# Nanobody variants against YedF

The target is YedF, a bacterial sulfurtransferase-like selenium metabolism protein, and the binder is a nanobody (VHH).

Target sequence: MRVVVVNSESMGRGDEELGKLLIPKFLNTLCKCETKPDVILFYNSGVKLLTQAGAIQEALKTLEEAGVELIACGTCVSYFGLQDRILVGRVSSMDEIVATMMKADSVVTI

Starting binder: QVQLVESGGSLVQPGGSLRLSCAASGRTSSKRIDGWFRQAPGKEREFVAAIRLLNDFTNYADSAKGRFTLSRDNTKNTVYLQMNSLKPDDTAVYYCAAARRSRNYFRPGDADYWGQGTQVTVSS

This is the structural model for those sequences.
Amino acid sequence: MRVVVVNSESMGRGDEELGKLLIPKFLNTLCKCETKPDVILFYNSGVKLLTQAGAIQEALKTLEEAGVELIACGTCVSYFGLQDRILVGRVSSMDEIVATMMKADSVVTI
Amino acid sequence: QVQLVESGGSLVQPGGSLRLSCAASGRTSSKRIDGWFRQAPGKEREFVAAIRLLNDFTNYADSAKGRFTLSRDNTKNTVYLQMNSLKPDDTAVYYCAAARRSRNYFRPGDADYWGQGTQVTVSS
Repeated sequence: MRVVVVNSESMGRGDEELGKLLIPKFLNTLCKCETKPDVILFYNSGVKLLTQAGAIQEALKTLEEAGVELIACGTCVSYFGLQDRILVGRVSSMDEIVATMMKADSVVTI
Repeated sequence: QVQLVESGGSLVQPGGSLRLSCAASGRTSSKRIDGWFRQAPGKEREFVAAIRLLNDFTNYADSAKGRFTLSRDNTKNTVYLQMNSLKPDDTAVYYCAAARRSRNYFRPGDADYWGQGTQVTVSS
């Protein structure tokens, strides 16, 4: 099982505006890959990406339709008040997020 | 295209134990959710327990927590429900079920496949 972790609405540490531009580039590139992750985990401000319409939503829907599980941290969704704004993926507990990480053969954090 | 076969239902005295089995055959997906539901006479079918094949994450109904344990044998494509400290209120037909898609909750309407059911009776 291959897992990707998205723990921020910005890819990497450094310039935040550049990191926000890299997110849709990463997701679109991933949509074109023959080999896709089995799961993408979202926590902290990364859960905000599941609320964004436009290019990010389209890429995430494409990944979901290709069989990629999109799992958001429920605590994080509640912290930001996003319960009614999730456009794609599903909300779950830290218990499932940790179970997924511990079952993975590889975990890639972006 | 998943076929589900339950076994292990029996008559047992209060405080007793039973182990139910659900053998799955046909096309297997790592995204599948396997679970157990039950239906007592005159009542609606209710959720008991579920396991996600992706990550072995388990969920239990409040009535099952602490008494029932769900486990899986990958080599046999079989899910087990170990039921301990059985009470008369646990008397029901127990159904194995599977869903192809992930859900936050596994409700009867979410199941794509059902077994035929196995009777569990808890009576003195």

Nothing here was tested at the bench: the structures, the contacts and the effects on binding are all output from a structure prediction model. Numbering runs sequentially along each chain, not by an antibody scheme.

## Around target helix residues E96 and T100

The first variant carries two swaps, N55→D in CDR2 and S102→N in CDR3. In the starting design, which is the first incumbent, N55 hydrogen-bonds to E96 and T100 on a target helix, while S102 hydrogen-bonds to E69 on a strand.

N55→D with S102→N is predicted to weaken binding, so the incumbent stays. The model doesn't settle on a placement for either new side chain. One likely problem is charge, since D55 brings an acid close to the acidic E96. The two swaps came together, so their shares can't be separated.

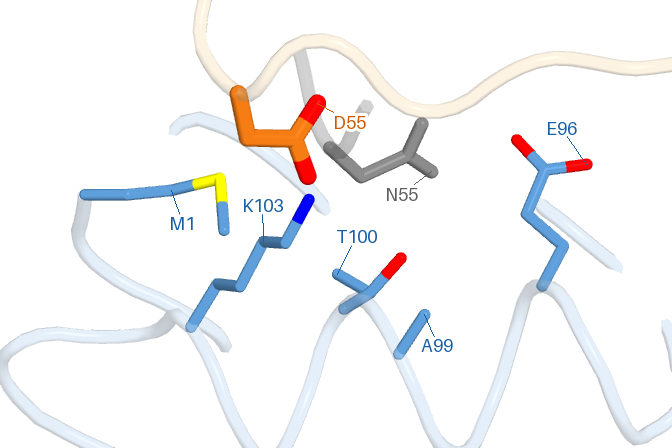
Close-up of N55→D with target residues M1, E96, A99, T100 and K103; the old side chain is gray, the new one orange and the target's residues blue. These views use one predicted model apiece and draw its polar contacts as dashes; the text follows the consensus of the predictions, so the two can differ.

The next variant is a single swap at the same CDR2 position, N55→T. The residue being replaced is again the asparagine that bonds to target residues E96 and T100.

Relative to the incumbent, N55→T is predicted to make a poorer binder of the target, and it is not carried forward. T55 has no confidently modelled position. Threonine is shorter than asparagine and lacks its amide, so it may not reach both partners in this setting.

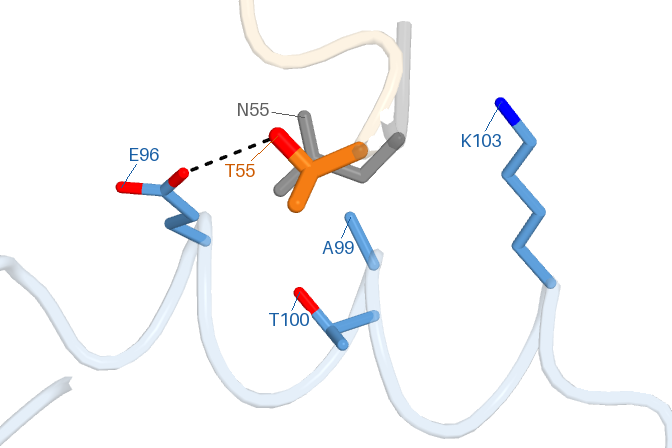
Close-up of N55→T with target residues E96, A99, T100 and K103.

## Around target strand residues R90, V91 and E69

This variant pairs R52→Y in CDR2 with N104→S in CDR3. R52 forms a salt bridge with the target's E96 but also sits close to R90, which carries the same positive charge. N104 makes only slight contact with R90 and V91.

The predicted effect of R52→Y with N104→S on binding is favorable, and both swaps join the incumbent. Y52 now packs against R90, and the S104 side chain hydrogen-bonds to the backbone of V91. Elsewhere, K31 loses its hydrogen bonds to the backbone of D38 and G67, and D56 stops packing on K103 while keeping its salt bridge there. A plausible reason for the gain is that an uncharged aromatic ring sits beside R90 more comfortably than a second arginine does, though the S104 bond may contribute too.

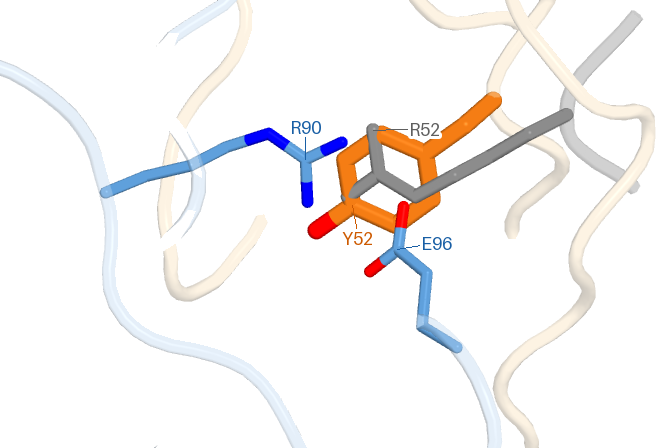
Close-up of R52→Y with target residues R90 and E96.

Here the swaps are R32→Y in CDR1 and S102→E in CDR3. R32 grazes the target's E69. S102 hydrogen-bonds to E69 and, in the current incumbent, also packs on R90.

Introduced into the incumbent, R32→Y with S102→E is predicted to produce a large loss in binding to the target. The incumbent is unchanged. Neither new side chain is placed with confidence. Glutamate at 102 would put a negative charge near E69, which is a likely source of trouble, but the variant doesn't isolate it from the change at 32.

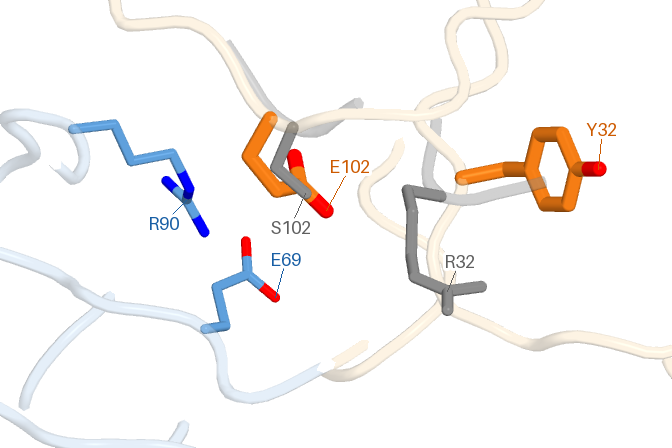
Close-up of S102→E and R32→Y with target residues E69 and R90.

## The CDR2 tip over E69

The single swap L54→I sits at the tip of CDR2. L54 packs on four target residues: M1, D38, V39 and E69.

The L54→I variant's predicted affinity for the target increases, and I54 is carried forward. The contacts don't explain this, because I54 keeps only the packing on E69. Leucine and isoleucine are equally greasy and differ in where the side chain branches, so shape is the natural suspect, but nothing in the model confirms it.

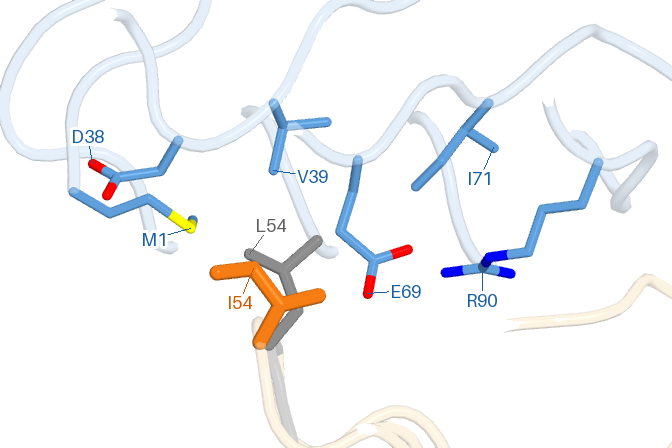
Close-up of L54→I with target residues M1, D38, V39, E69, I71 and R90.

The next pair is Y52→H and I54→L, both in CDR2. Y52 packs on the target's R90, and I54 packs on E69.

Predicted outcome for Y52→H with I54→L: a large loss of affinity. Both swaps are dropped. The model is unsure where H52 and L54 go. Histidine has a smaller ring than tyrosine and may cover R90 less well, while the second swap simply reverses the earlier change at 54. How much each one costs can't be told from this variant.

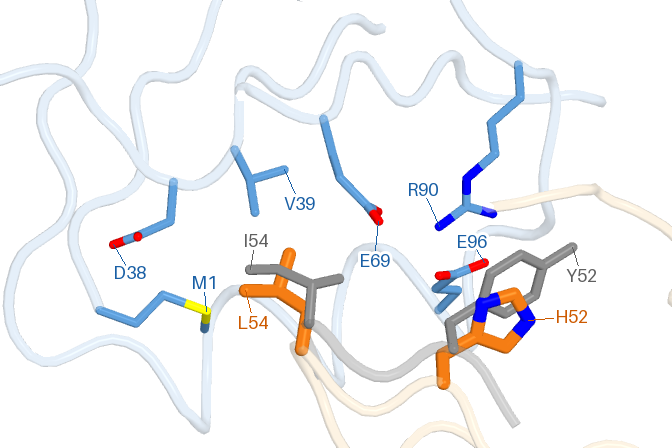
Close-up of I54→L and Y52→H with target residues M1, D38, V39, E69, R90 and E96.

This variant combines Y52→N in CDR2 with S102→R in CDR3. Y52 packs on the target's R90. S102 packs there too, and hydrogen-bonds to E69.

Y52→N with S102→R is predicted to weaken binding by a wide margin, and the incumbent stands. N52 gains hydrogen bonds to E69 and E96, K31 packs on G67, and N55 packs on T100. Against that, R102 only grazes R90, and S104 loses its bond to the V91 backbone. New hydrogen bonds evidently don't make up for what is lost. A likely factor is that R102 sets a positive charge near the positive R90 just as the tyrosine ring disappears.

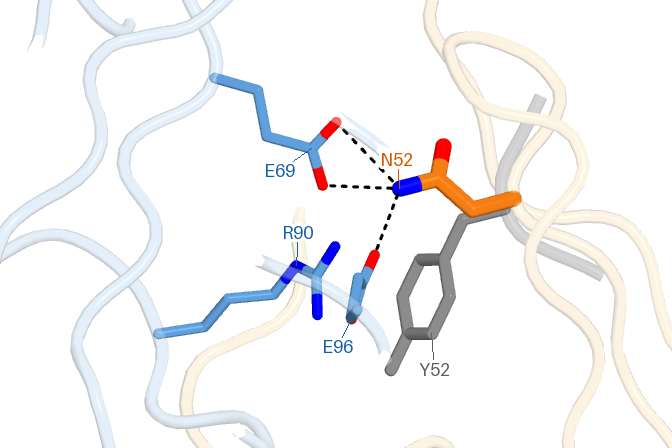
Close-up of Y52→N with target residues E69, R90 and E96.

The swaps here are neighbors in CDR2, I54→L and N55→S. I54 packs on the target's E69, and N55 hydrogen-bonds to E96 and T100.

Relative to the incumbent, I54→L with N55→S is predicted to make a far poorer binder of the target. Neither swap is kept. Both new side chains lack a confident position. Serine is smaller than asparagine, so it probably reaches less of the helix, but the reversal at 54 is mixed into the same result.

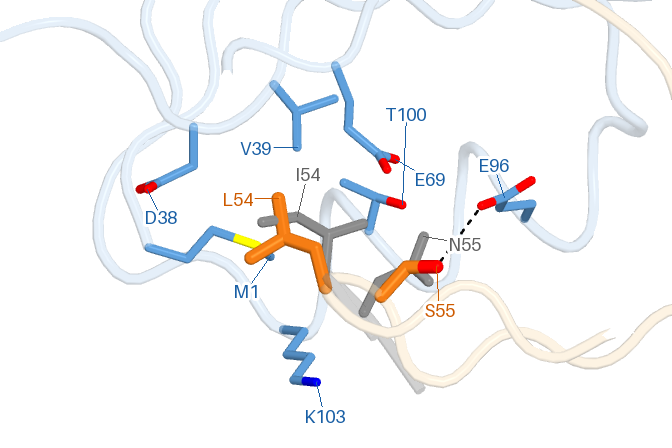
Close-up of I54→L and N55→S with target residues M1, D38, V39, E69, E96, T100 and K103.

## The helix side of CDR2, and residues away from the target

This variant brings N55→T together with T58→P, both in CDR2. N55 still bonds to the target's E96 and T100. T58 has no steady contact with the target.

The predicted effect of N55→T with T58→P on binding is favorable, and both become part of the incumbent. T55 hydrogen-bonds to E96, packs on it, and makes a backbone hydrogen bond to K103. D56 trades its salt bridge with K103 for a backbone hydrogen bond to the same residue, I54 adds packing on D38, and F57 adds packing on A99. P58 still doesn't touch the target. Threonine offers both a hydroxyl and a methyl group, which fits bonding to E96 and packing on it at once. The same threonine was predicted to hurt on its own in the starting design, so its value seems to depend on its surroundings, whether P58 or the earlier changes.

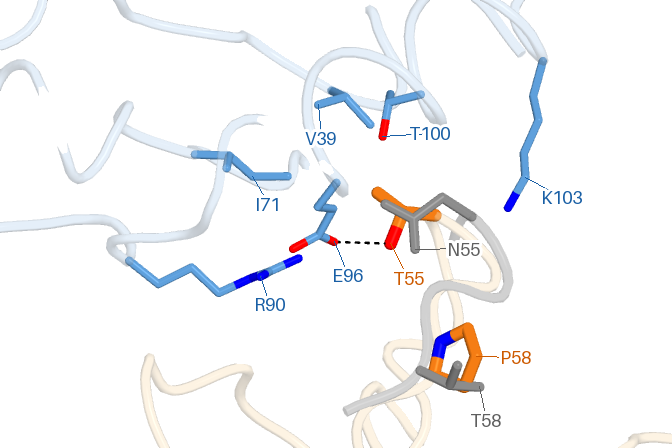
Close-up of N55→T and T58→P with target residues V39, I71, R90, E96, T100 and K103.

R100→K and A111→F are both in CDR3. Neither R100 nor A111 has a steady contact with the target.

Introduced into the incumbent, R100→K with A111→F is predicted to produce a gain in binding to the target, and both swaps are carried forward. K100 and F111 don't touch the target either, so the contacts offer no explanation. An indirect effect within the binder is possible, but it is only a guess.

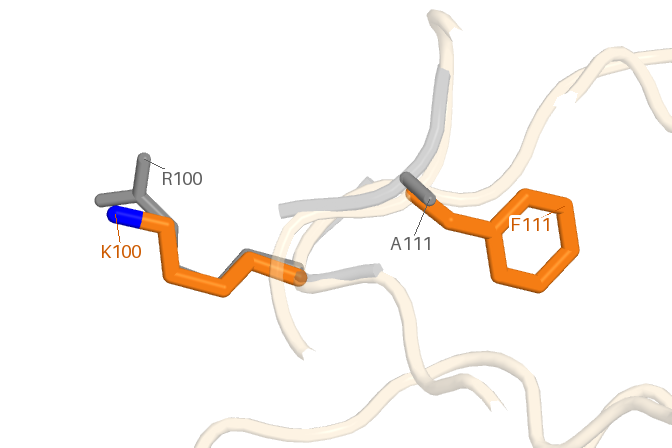
Close-up of R100→K and A111→F, with no target residue near enough to be drawn.

## CDR2 against R90, E96 and K103

The single swap T55→Q changes the threonine that now bonds to and packs on the target's E96, with its backbone bonded to K103.

The T55→Q variant's predicted affinity for the target decreases sharply, and T55 stays. Q55 packs on I71 instead and loses its links to E96 and K103, while I54 no longer packs on E69. The likely reason is size: glutamine appears too long to sit where threonine does.

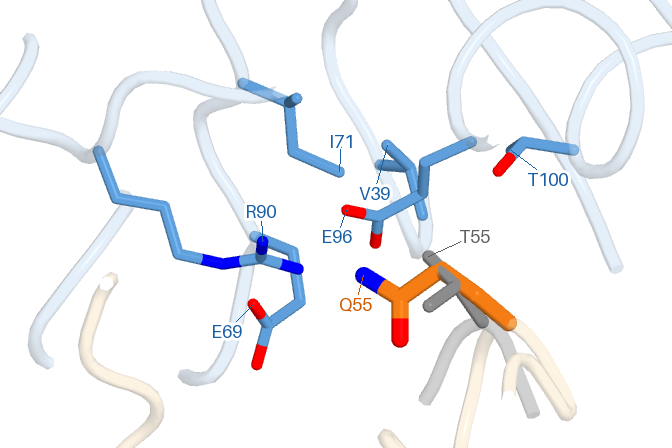
Close-up of T55→Q with target residues V39, E69, I71, R90, E96 and T100.

Y52→G is another single swap. In the incumbent, Y52 packs on both R90 and E96 of the target.

Predicted outcome for Y52→G: a large loss of affinity. The tyrosine is retained. G52 has no confident placement, and glycine has no side chain with which to cover R90 and E96. Because nothing else changes, this loss can be assigned to removing the tyrosine.

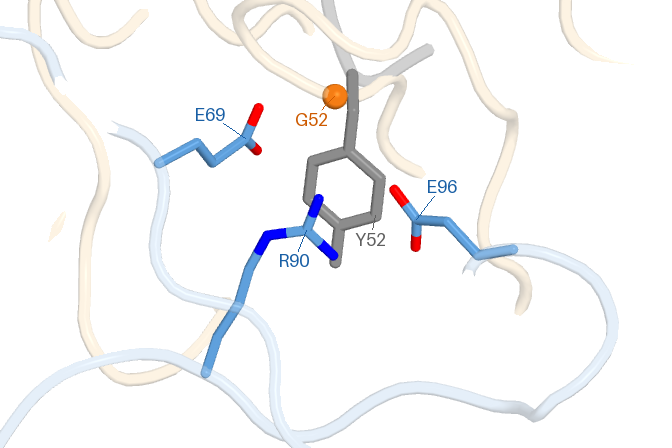
Close-up of Y52→G with target residues E69, R90 and E96.

This variant joins R32→K in CDR1 with Y52→K in CDR2. R32 lightly touches the target's G67 and E69, and Y52 packs on R90 and E96.

R32→K with Y52→K is predicted to weaken binding greatly, and the incumbent is unchanged. K32 keeps the same light touches. K52 packs on R90 and forms a salt bridge with E96, yet it also sets a positive charge beside R90. That repulsion is the probable cost, and it echoes the arginine that first held this position.

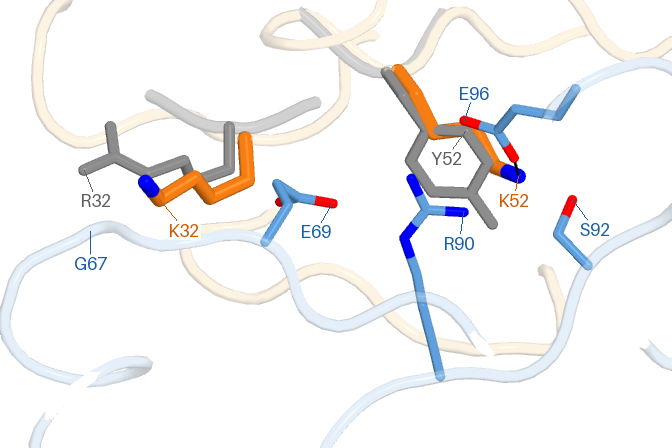
Close-up of Y52→K and R32→K with target residues G67, E69, R90, S92 and E96.

Here T55→S and F57→R change two CDR2 residues that face the target helix. T55 bonds to and packs on E96, with its backbone bonded to K103. F57 packs on D95, E96 and A99.

Relative to the incumbent, T55→S with F57→R is predicted to make a much poorer binder of the target. Neither swap is kept, and neither new side chain has a confident position. Arginine should suit the acidic D95 and E96 on charge alone, so the loss of phenylalanine's greasy bulk may matter more. Serine also lacks threonine's methyl group, and the two effects can't be split.

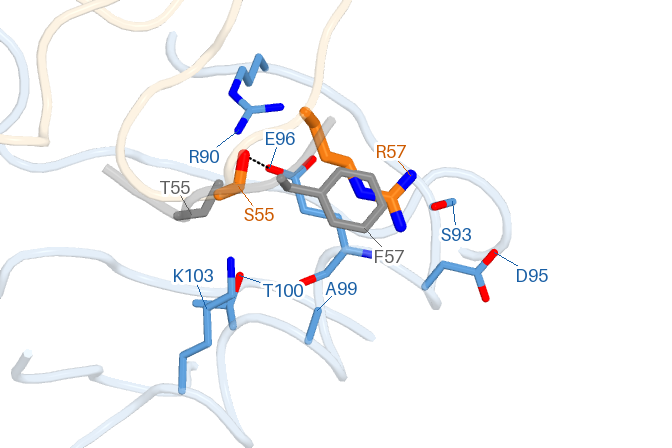
Close-up of T55→S and F57→R with target residues R90, S93, D95, E96, A99, T100 and K103.

## CDR2 and CDR3 against E69 and V91

The swaps are I54→L in CDR2 and S102→G in CDR3. Both residues meet the target at E69, I54 by packing and S102 by a hydrogen bond.

The predicted effect of I54→L with S102→G on binding is strongly unfavorable, so the incumbent holds. L54 packs on D38 and E69, G102 only brushes R90, and D56 loses its backbone bond to K103. Glycine has no hydroxyl to bond with E69, which is a likely part of the loss.

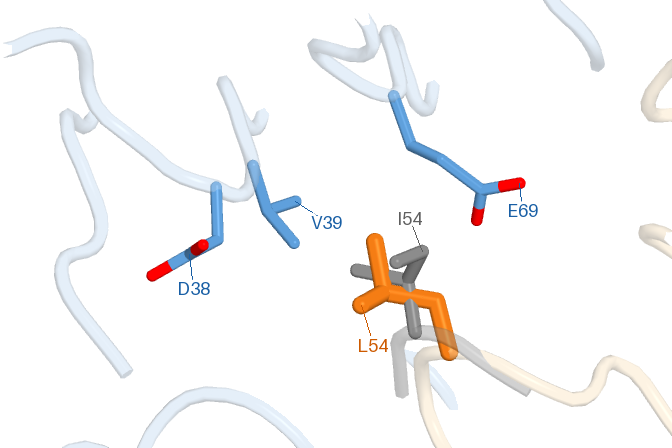
Close-up of I54→L with target residues D38, V39 and E69.

S102→T and S104→P both fall in CDR3. S102 hydrogen-bonds to the target's E69, and the S104 side chain hydrogen-bonds to the backbone of V91.

Introduced into the incumbent, S102→T with S104→P is predicted to produce a large loss in binding to the target. Both serines stay. T102 barely meets E69 and R90, and P104 has no steady contact. Proline's side chain can't form the hydrogen bond that S104 makes, which probably accounts for some of the loss.

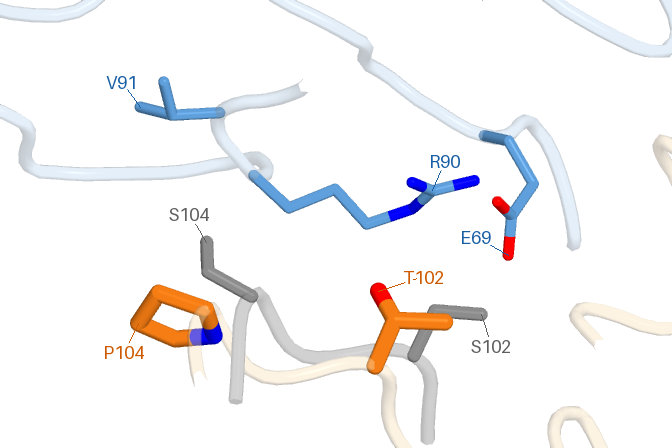
Close-up of S102→T and S104→P with target residues E69, R90 and V91.

The overall best design is therefore the incumbent carrying R52→Y, L54→I, N55→T, T58→P, R100→K, N104→S and A111→F. It is predicted to bind far better than the starting design, with a confidently modelled interface. Whether it binds in reality is unknown.

Best design: QVQLVESGGSLVQPGGSLRLSCAASGRTSSKRIDGWFRQAPGKEREFVAAIYLITDFPNYADSAKGRFTLSRDNTKNTVYLQMNSLKPDDTAVYYCAAAKRSRSYFRPGDFDYWGQGTQVTVSS

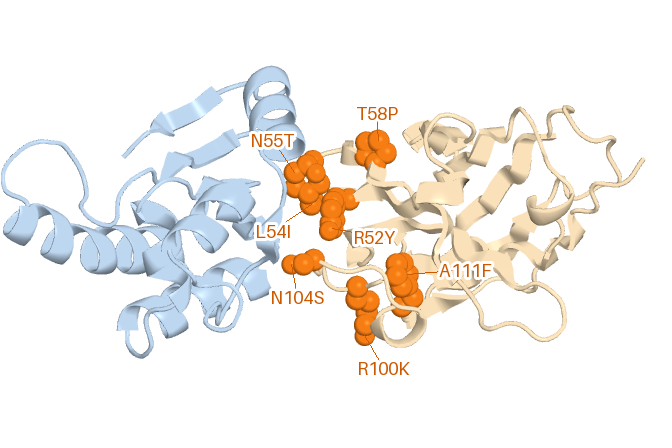
The whole final complex, with the target in pale blue, the binder in pale orange and the side chains that differ from the start as orange spheres.

## What this target wants from a binder

The predictions favor a CDR2 that lies across R90, E96 and K103, helped by two small CDR3 residues.

Position 52 favors tyrosine, a large uncharged aromatic, against R90 and E96. Glycine alone is predicted to be very costly. Histidine, asparagine and lysine also do badly, though each came with a second swap. A positive charge here is best avoided, even when it can pair with E96.

Position 54 favors isoleucine against E69. It improves on leucine when swapped alone, and every variant that returns to leucine falls well behind, always with another change alongside.

Position 55 favors threonine against E96 and K103, but only in the right setting, since it did poorly in the starting design. Glutamine is clearly disfavored, while the doubts about aspartate and serine come from paired swaps.

Position 57 favors a bulky greasy residue, phenylalanine, against D95, E96 and A99. The only test of it, with arginine, was paired with a swap at 55.

Positions 102 and 104 favor serine, bonding to E69 and to the V91 backbone. No replacement at 102 helps, whether larger, charged or lacking a side chain, but none was tried alone. At 104, both the arrival of serine and its replacement by proline came with other swaps.

The gains that came with P58, K100 and F111 have no contact-based explanation, so they are weaker guides for a new design.